The target was a 6-Cys domain of Plasmodium falciparum gametocyte surface protein P230: KINGCDFSTNNSSILTSSVKLVNGETKNCEININNNEVFGIICDNETNLDPEKCFHEIYSKDNKTVKKFREVIPNIDIFSLHNSNKKKVAYAKVPLDYINKLLFSCSCKTSHTNTIGTMKVTLNKD

The starting antibody Fv, numbered sequentially along each chain, was: VH: EVQLVESGGGLVQPGRSLRLSCAASGFTFSEYYMNWVRQAPGKGLEWVSGISGDGDDTSYADSVQGRFTISRDNGKNSLYLQMNSLRAEDTALYFCAKILYDIPFLDSGYVWGQGTMVTVSS VL: QSELTQPRSVSGSPGQSVTISCTGSSSDDGGINFVHWYQQHPGKAPKLLISGNNDRASGVPDRFSGSKSGNTASLTISGLQAEDEADYYCQSYDSSLSALVFGTGTDVTVL

Computed backbone of the complex, before any changes:
Amino acid sequence: KINGCDFSTNNSSILTSSVKLVNGETKNCEININNNEVFGIICDNETNLDPEKCFHEIYSKDNKTVKKFREVIPNIDIFSLHNSNKKKVAYAKVPLDYINKLLFSCSCKTSHTNTIGTMKVTLNKD
Amino acid sequence: EVQLVESGGGLVQPGRSLRLSCAASGFTFSEYYMNWVRQAPGKGLEWVSGISGDGDDTSYADSVQGRFTISRDNGKNSLYLQMNSLRAEDTALYFCAKILYDIPFLDSGYVWGQGTMVTVSS
Amino acid sequence: QSELTQPRSVSGSPGQSVTISCTGSSSDDGGINFVHWYQQHPGKAPKLLISGNNDRASGVPDRFSGSKSGNTASLTISGLQAEDEADYYCQSYDSSLSALVFGTGTDVTVL
């Protein structure tokens, strides 16, 4: 399995953590990753990534400031797929030589039903 | 063991059609993005078309857009390429390929078939 | 249209190292991502060597290694052997085109 948070199902996922979002609820999913590790986030078709361009953009440790991930980690690999009628997914891979600790987040959300799922990531915890 | 077996190639005149098939086994076919890749004699690899696991998202190289149609039947574990209005430059060995960019790092068993030859000539 | 440029050919003597570069257009998506490398012997289907820039596929000798920096990925074959004589292709994904992109290919010759 790929390390990450799947907010689209309570069942088996290709990601290590899964929590189906319920309308009006706020959920957190906390993961620890290391360099050279692939990680991901999955939003269902009724929510969207926040920042909209996750993982191209991420929230910093304060959960308020948006940063361009490649300005923080220049060689990071990013893949995302945004389909209006399908799940939204993003994957990234931190380069092997990035050794700094970093805290950041991305979410699945909609304001229509006040529904939020936040993936909080600790990179290189030790 | 994962296997992909292409068929349906042959010699055809320009302007005619062919339908390629690819029989898949050894993996959960419906979970994987599937592709057609071709290689003209003595040339490099050229991506032709791709289709999502559920079949809803398709994409095509500019050179074949409007002439070729990719499809799949997950009940038969089969991938198809309908090739219409064939041209001499479509002459190539056509590979069916499981090159899944959604899960690029967990499956070291990326698999190509052996290819089926399409020759478009008068 | 993204394009992955490789040298047309490289050569080396047995036991030496060769490096094959794969350079994308650096523009739209912040460079190349998740580069894969394939080996193709004449008359054979391509075989995956490296996935995700640097992860060796199962059964691939550790003399094959990959890396990526900026908009350039590299495949290095250390300790070159006769069976390494083949064509090598890099491959990436272009999200703006929803398309797989193959490199132009490199012919490796063992002298």

All structures and outcomes here were predicted by a model, and none was measured in an experiment.

The first mutant was VH D57T + VL N54E. VH D57 had formed a salt bridge with target K86, and VL N54 had hydrogen-bonded to target N36 and K93. Following these substitutions, the Fv was predicted to bind far less tightly, so the starting design remained the template. No reliable pose emerged. Disturbing either polar site could have been responsible.

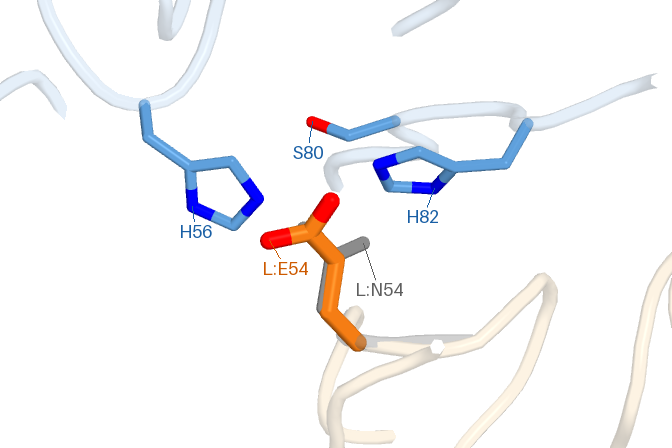
VL N54E near target H56, S80 and H82, with the old binder overlaid on the new pose (old side chain gray, new orange, target residues blue). Only one of the repeated predictions is pictured each time, with dashes for its possible hydrogen bonds; the discussion ignores those that don't recur across predictions.

Next came VH S52D + VL G30E + VL D94V. VH S52 had grazed target K86, VL G30 had grazed target R70, and VL D94 had no stable contact. Predicted binding was slightly improved, and this mutant became the template. VH D52 formed a salt bridge with target K86 while VH D56 lost its own, VL E30 made a backbone hydrogen bond to target R70, and VH I103 reached target I2. Trading one acidic partner for another at the lysine may explain why the gain was small.

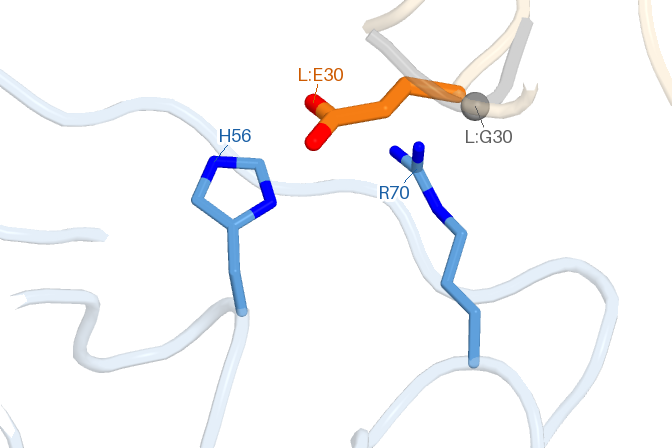
VL G30E with target H56 and R70.

VH E31D + VL S95D changed a glutamate with no lasting contact and a serine that brushed target L81. Neither template nor mutant was predicted to be the better binder, and the template was kept. VL D95 hydrogen-bonded to target H56 and lay against target F79. Other contacts appeared, including a salt bridge from VL D29 to target K68, while VL N33 stopped packing against target D77. The added contacts brought no evident benefit.

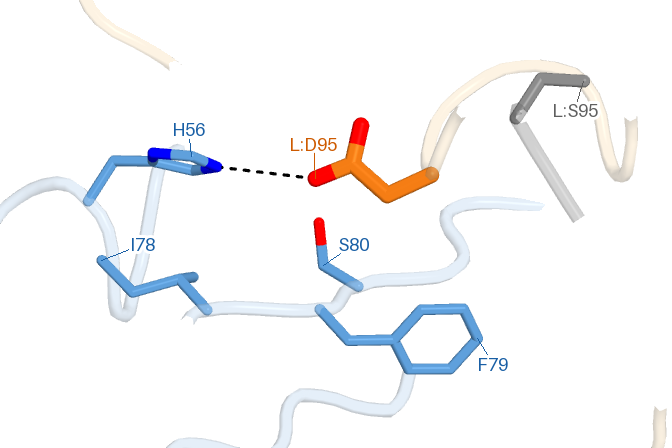
VL S95D with target H56, I78, F79 and S80.

VH D54R + VH D57E + VL G31R + VL N33Y altered CDR-H2 and CDR-L1. VH D54 had formed a salt bridge with target K86, which VH D57 only skimmed, and VL G31 had no steady partner. VL N33 had hydrogen-bonded to target R70 and the I78 backbone while packing against target D77 and I78. With these substitutions, binding was predicted to be far weaker, and they were dropped. The complex could not be modelled confidently. Arginine facing a lysine and a bulky ring replacing a hydrogen-bonded amide were both plausible causes.

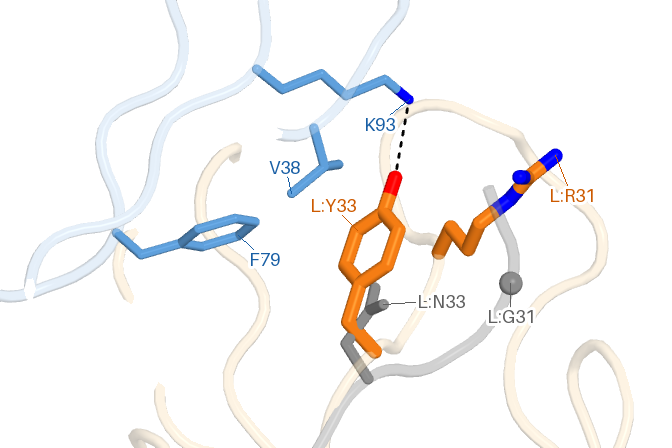
VL N33Y and VL G31R near target V38, F79 and K93, with the old binder overlaid on the new pose.

In VH I99G + VL D29T + VL S95D + VL L97E, the replaced residues were peripheral. VH I99 had no stable contact, VL D29 had brushed target R70, and VL S95 and L97 had brushed target L81. Computed binding was improved, and the mutant became the template. The new residues touched the target lightly at most, but VH Y101 gained packing with target I2, VH F105 moved from target V38 to F79, and VL D55 hydrogen-bonded to target N36. The benefit may have been indirect, perhaps through a resettling of CDR-H3.

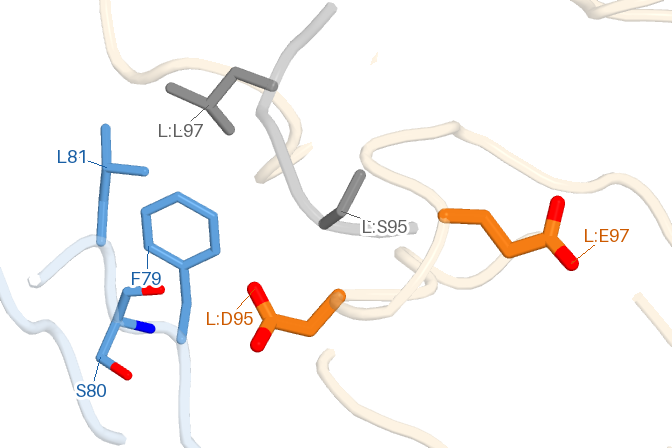
VL S95D and VL L97E with target F79, S80 and L81.

VH G53S + VL L100W replaced residues with no persistent target contact. Of template and mutant, the better predicted binder was the mutant, which was carried forward. VH S53 still had no partner, VL W100 just reached target F79, and VL D95 gained a salt bridge with target R70. The large indole may have helped position CDR-L3, although its effect was not separated from the serine's.

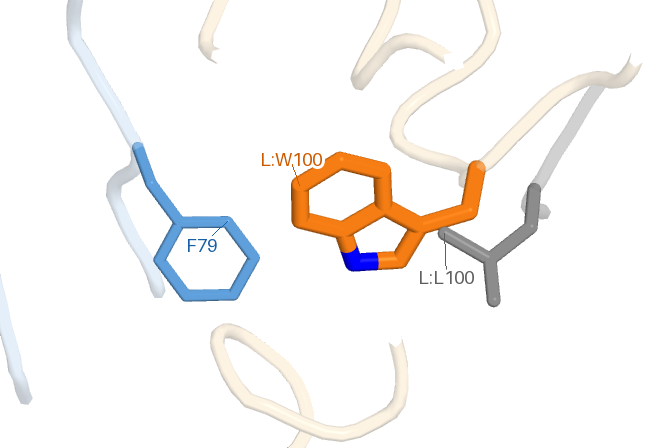
VL L100W with target F79.

The next mutant was VH Y101H + VH F105V + VL N33H + VL W100I. VH Y101 had rested against target I14, and VH F105 against target V38, F79 and Y91. VL N33 had engaged target R70, D77 and I78, and VL W100 had grazed target F79. After these changes, the Fv was expected to bind less tightly, and the template stood. VH H101 only brushed target I2, VH V105 kept only target F79, and VL I100 had no stable contact. Target R70 lost its bonds to VL positions 33 and 95. Thinner packing and a looser hold on that arginine probably contributed.

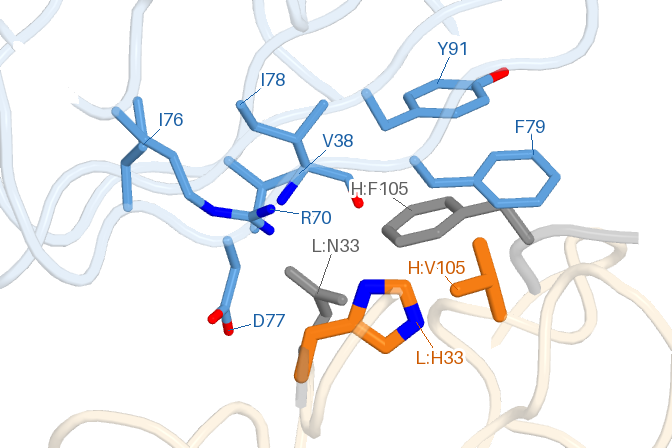
VL N33H and VH F105V with target V38, R70, D77, I78, F79 and Y91.

VH D57Q + VL N33I + VL F34T + VL W100I followed. VL F34 had lain across target D77, I78, F79, A92 and K93, beside the hydrogen-bonded VL N33. VH D57 and VL W100 had lightly touched target K86 and F79, respectively. Predicted binding was severely impaired, and the mutant was discarded. VL I33 and T34 contacted only target D77, the pose shifted, and VL hydrogen bonds to target N75 and K93 were lost. This suggested that the amide and aromatic ring had helped seat VL.

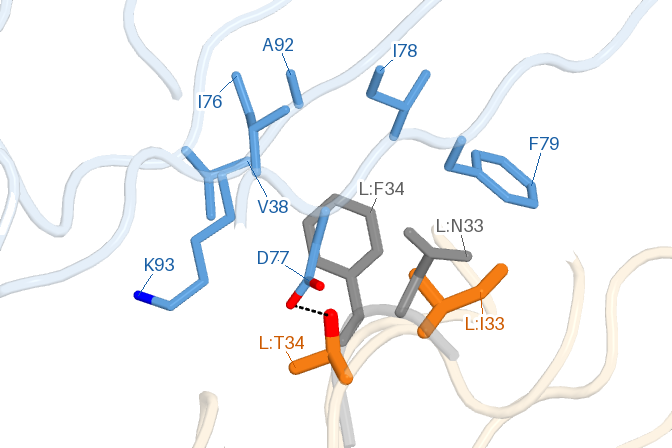
VL F34T and VL N33I with target D77, I78, F79, A92 and K93.

In VL I32Y + VL S51D + VL D95E, the isoleucine had skimmed target D77, the serine had skimmed target K93, and the aspartate had paired with target R70. Between the two designs, the template was the better predicted binder and was retained. VL Y32 and D51 remained marginal, while VL E95 exchanged the salt bridge for contacts with target H56, F79 and S80. Hydrogen bonds from VL F34 to target D77 and VL K68 to target N75 disappeared, possibly reflecting a poorer fit of VL.

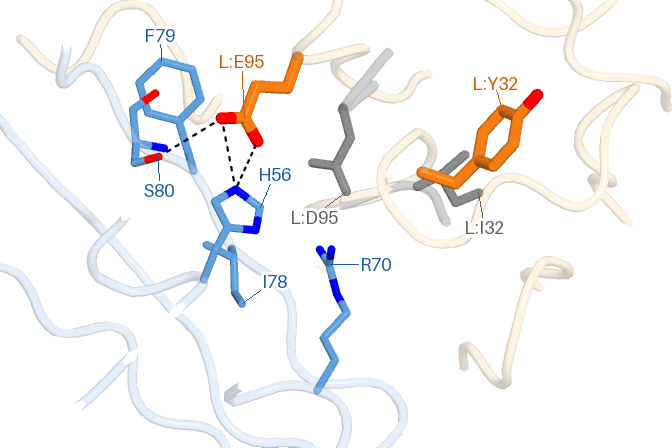
VL D95E and VL I32Y with target H56, R70, F79 and S80.

VL G52Y + VL W100Q replaced a glycine whose backbone hydrogen-bonded to target K93 and the tryptophan bordering target F79. Following this pair, modelled binding was weaker, so the template stayed. VL Y52 kept the backbone bond and reached target V38. However, VL F34 lost packing with target K93, and VL D55 and K68 lost hydrogen bonds to target N36 and N75, respectively. The added ring may have crowded its neighbours, or the tryptophan may have been needed for support.

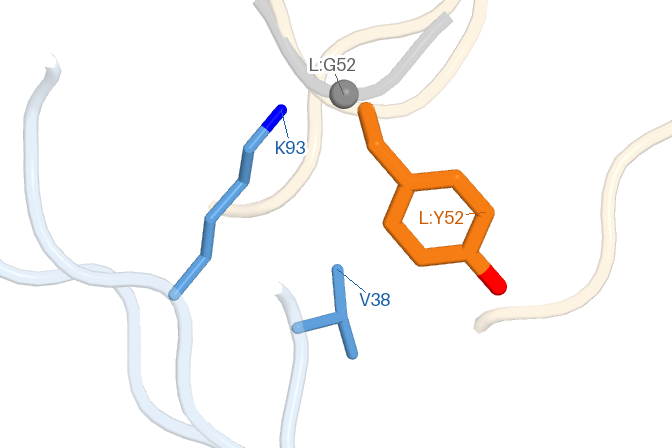
VL G52Y with target V38 and K93.

VL E30Q + VL N33F + VL N53Y changed residues that had made hydrogen bonds: VL E30 to target R70, VL N33 to target R70 and I78, and VL N53 to target D77. Computed binding was greatly impaired, and the mutant was set aside. No dependable pose was found. The rings probably could not reproduce the bonding geometry of the compact amides.

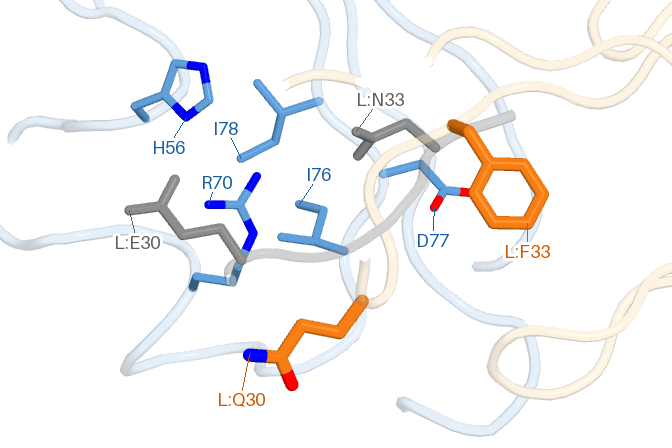
VL N33F and VL E30Q with target R70, I76, D77 and I78.

VH Y101F + VH F105L altered the tyrosine on target I14 and the phenylalanine on target V38, F79 and Y91. Neither design was predicted to bind better, and the template was unchanged. VH F101 only grazed target I14, while VH L105 packed against target F79 and L81. Leucine seemed large and nonpolar enough to serve this patch.

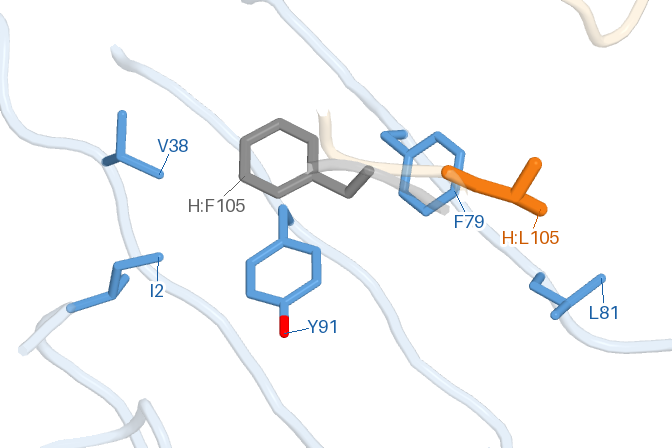
VH F105L with target V38, F79, L81 and Y91.

VH I103W + VH P104I + VH F105Y reworked CDR-H3. The isoleucine had packed against target I14 and Y91, the proline had brushed target F79 and L81, and the phenylalanine had covered target V38, F79 and Y91. With these substitutions, the Fv was predicted to bind less tightly, and they were not kept. VH W103 lay against target I42 and K87, VH I104 took over target I14 and Y91, and VH Y105 retained only target Y91. New polar bonds to target K86 apparently did not compensate for the rearranged packing.

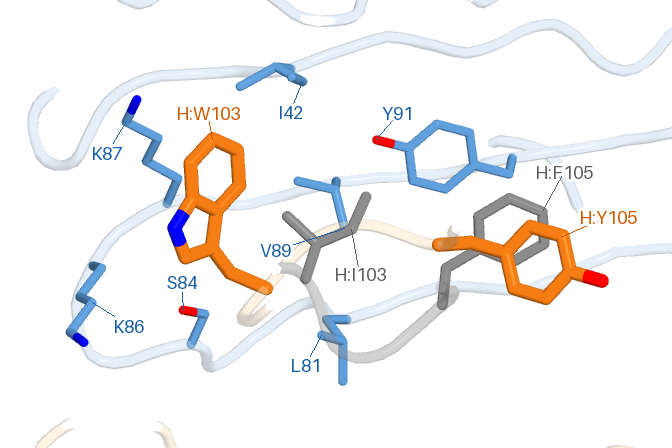
VH I103W and VH F105Y with target I42, K86, K87 and Y91.

VH D57W + VH P104W + VH F105V replaced the same proline and phenylalanine, along with an aspartate at the edge of target K86. Expected binding was impaired, and the template was kept. VH W57 stayed marginal, VH W104 met target I14, VH V105 had no steady contact, and VH I103 lost target Y91. Valine may have been too short, or the tryptophan replacing proline may have reshaped the loop.

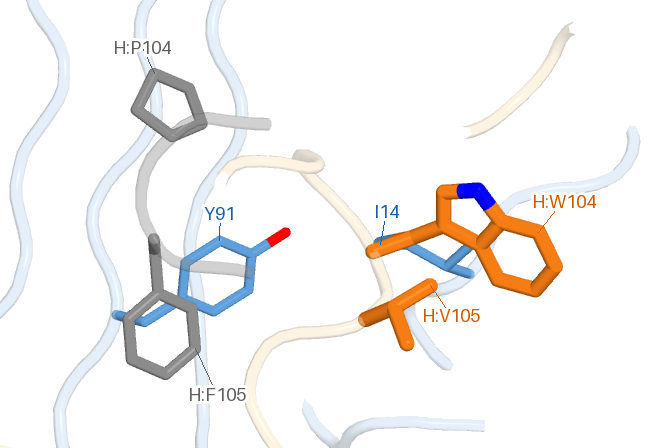
VH P104W and VH F105V near target I14 and Y91, with the old binder overlaid on the new pose.

VH F105L + VH L106F + VL D95T + VL S98D again changed the phenylalanine on target V38, F79 and Y91. VH L106 had grazed target I2 and I14, VL D95 had paired with target R70, and VL S98 had no stable partner. Neither template nor mutant emerged as the better predicted binder, so the template remained. VH L105 packed against target F79, and VH F106 against target F79 and Y91. The salt bridge disappeared, so it was either dispensable or offset, perhaps by the added ring.

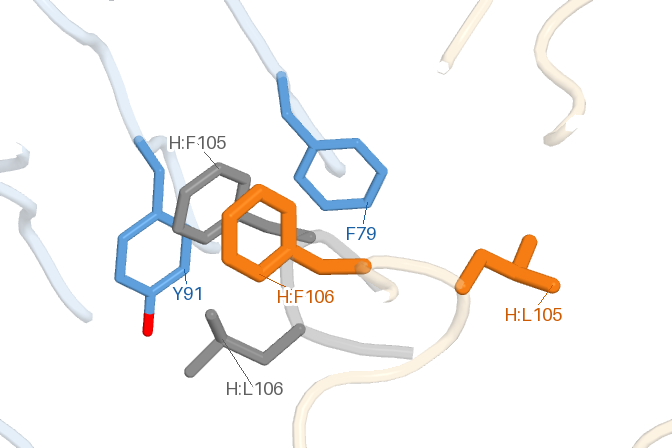
VH F105L and VH L106F near target F79 and Y91, with the old binder overlaid on the new pose.

The best design combined VH S52D + G53S + I99G with VL D29T + G30E + D94V + S95D + L97E + L100W. It had a confidently modelled interface and was predicted to bind far better than the start: VH: EVQLVESGGGLVQPGRSLRLSCAASGFTFSEYYMNWVRQAPGKGLEWVSGIDSDGDDTSYADSVQGRFTISRDNGKNSLYLQMNSLRAEDTALYFCAKGLYDIPFLDSGYVWGQGTMVTVSS VL: QSELTQPRSVSGSPGQSVTISCTGSSSDTEGINFVHWYQQHPGKAPKLLISGNNDRASGVPDRFSGSKSGNTASLTISGLQAEDEADYYCQSYVDSESAWVFGTGTDVTVL

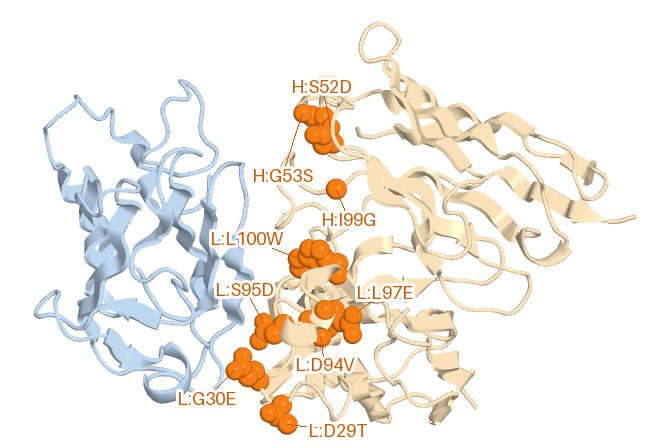
The final complex, with the target pale blue, the binder pale orange and side chains that differ from the start as orange spheres.

Overall, the predictions favored preserving the VL core: a compact amide at VL N33 for target R70 and I78, an aromatic ring at VL F34, VL N53 and K68 around target D77, and a small VL G52 beside polar VL N54 and acidic VL D55 at target N36 and K93. They also favored hydrophobic cover of target I14, F79 and Y91 by VH Y101, I103 and F105 and VL Y93, with leucine tolerated at VH 105. Acidic residues appeared to suit the surroundings of target K86 and R70.

Predicted gains came from changes around this core. The predictions disfavored mutants carrying rings or nonpolar side chains at VL 33, threonine at VL 34, tyrosine at VL 52 or 53, tryptophan at VH 103 or 104, valine at VH 105, or a replacement for VL W100. Because substitutions always came in groups, each single-position preference remained an inference.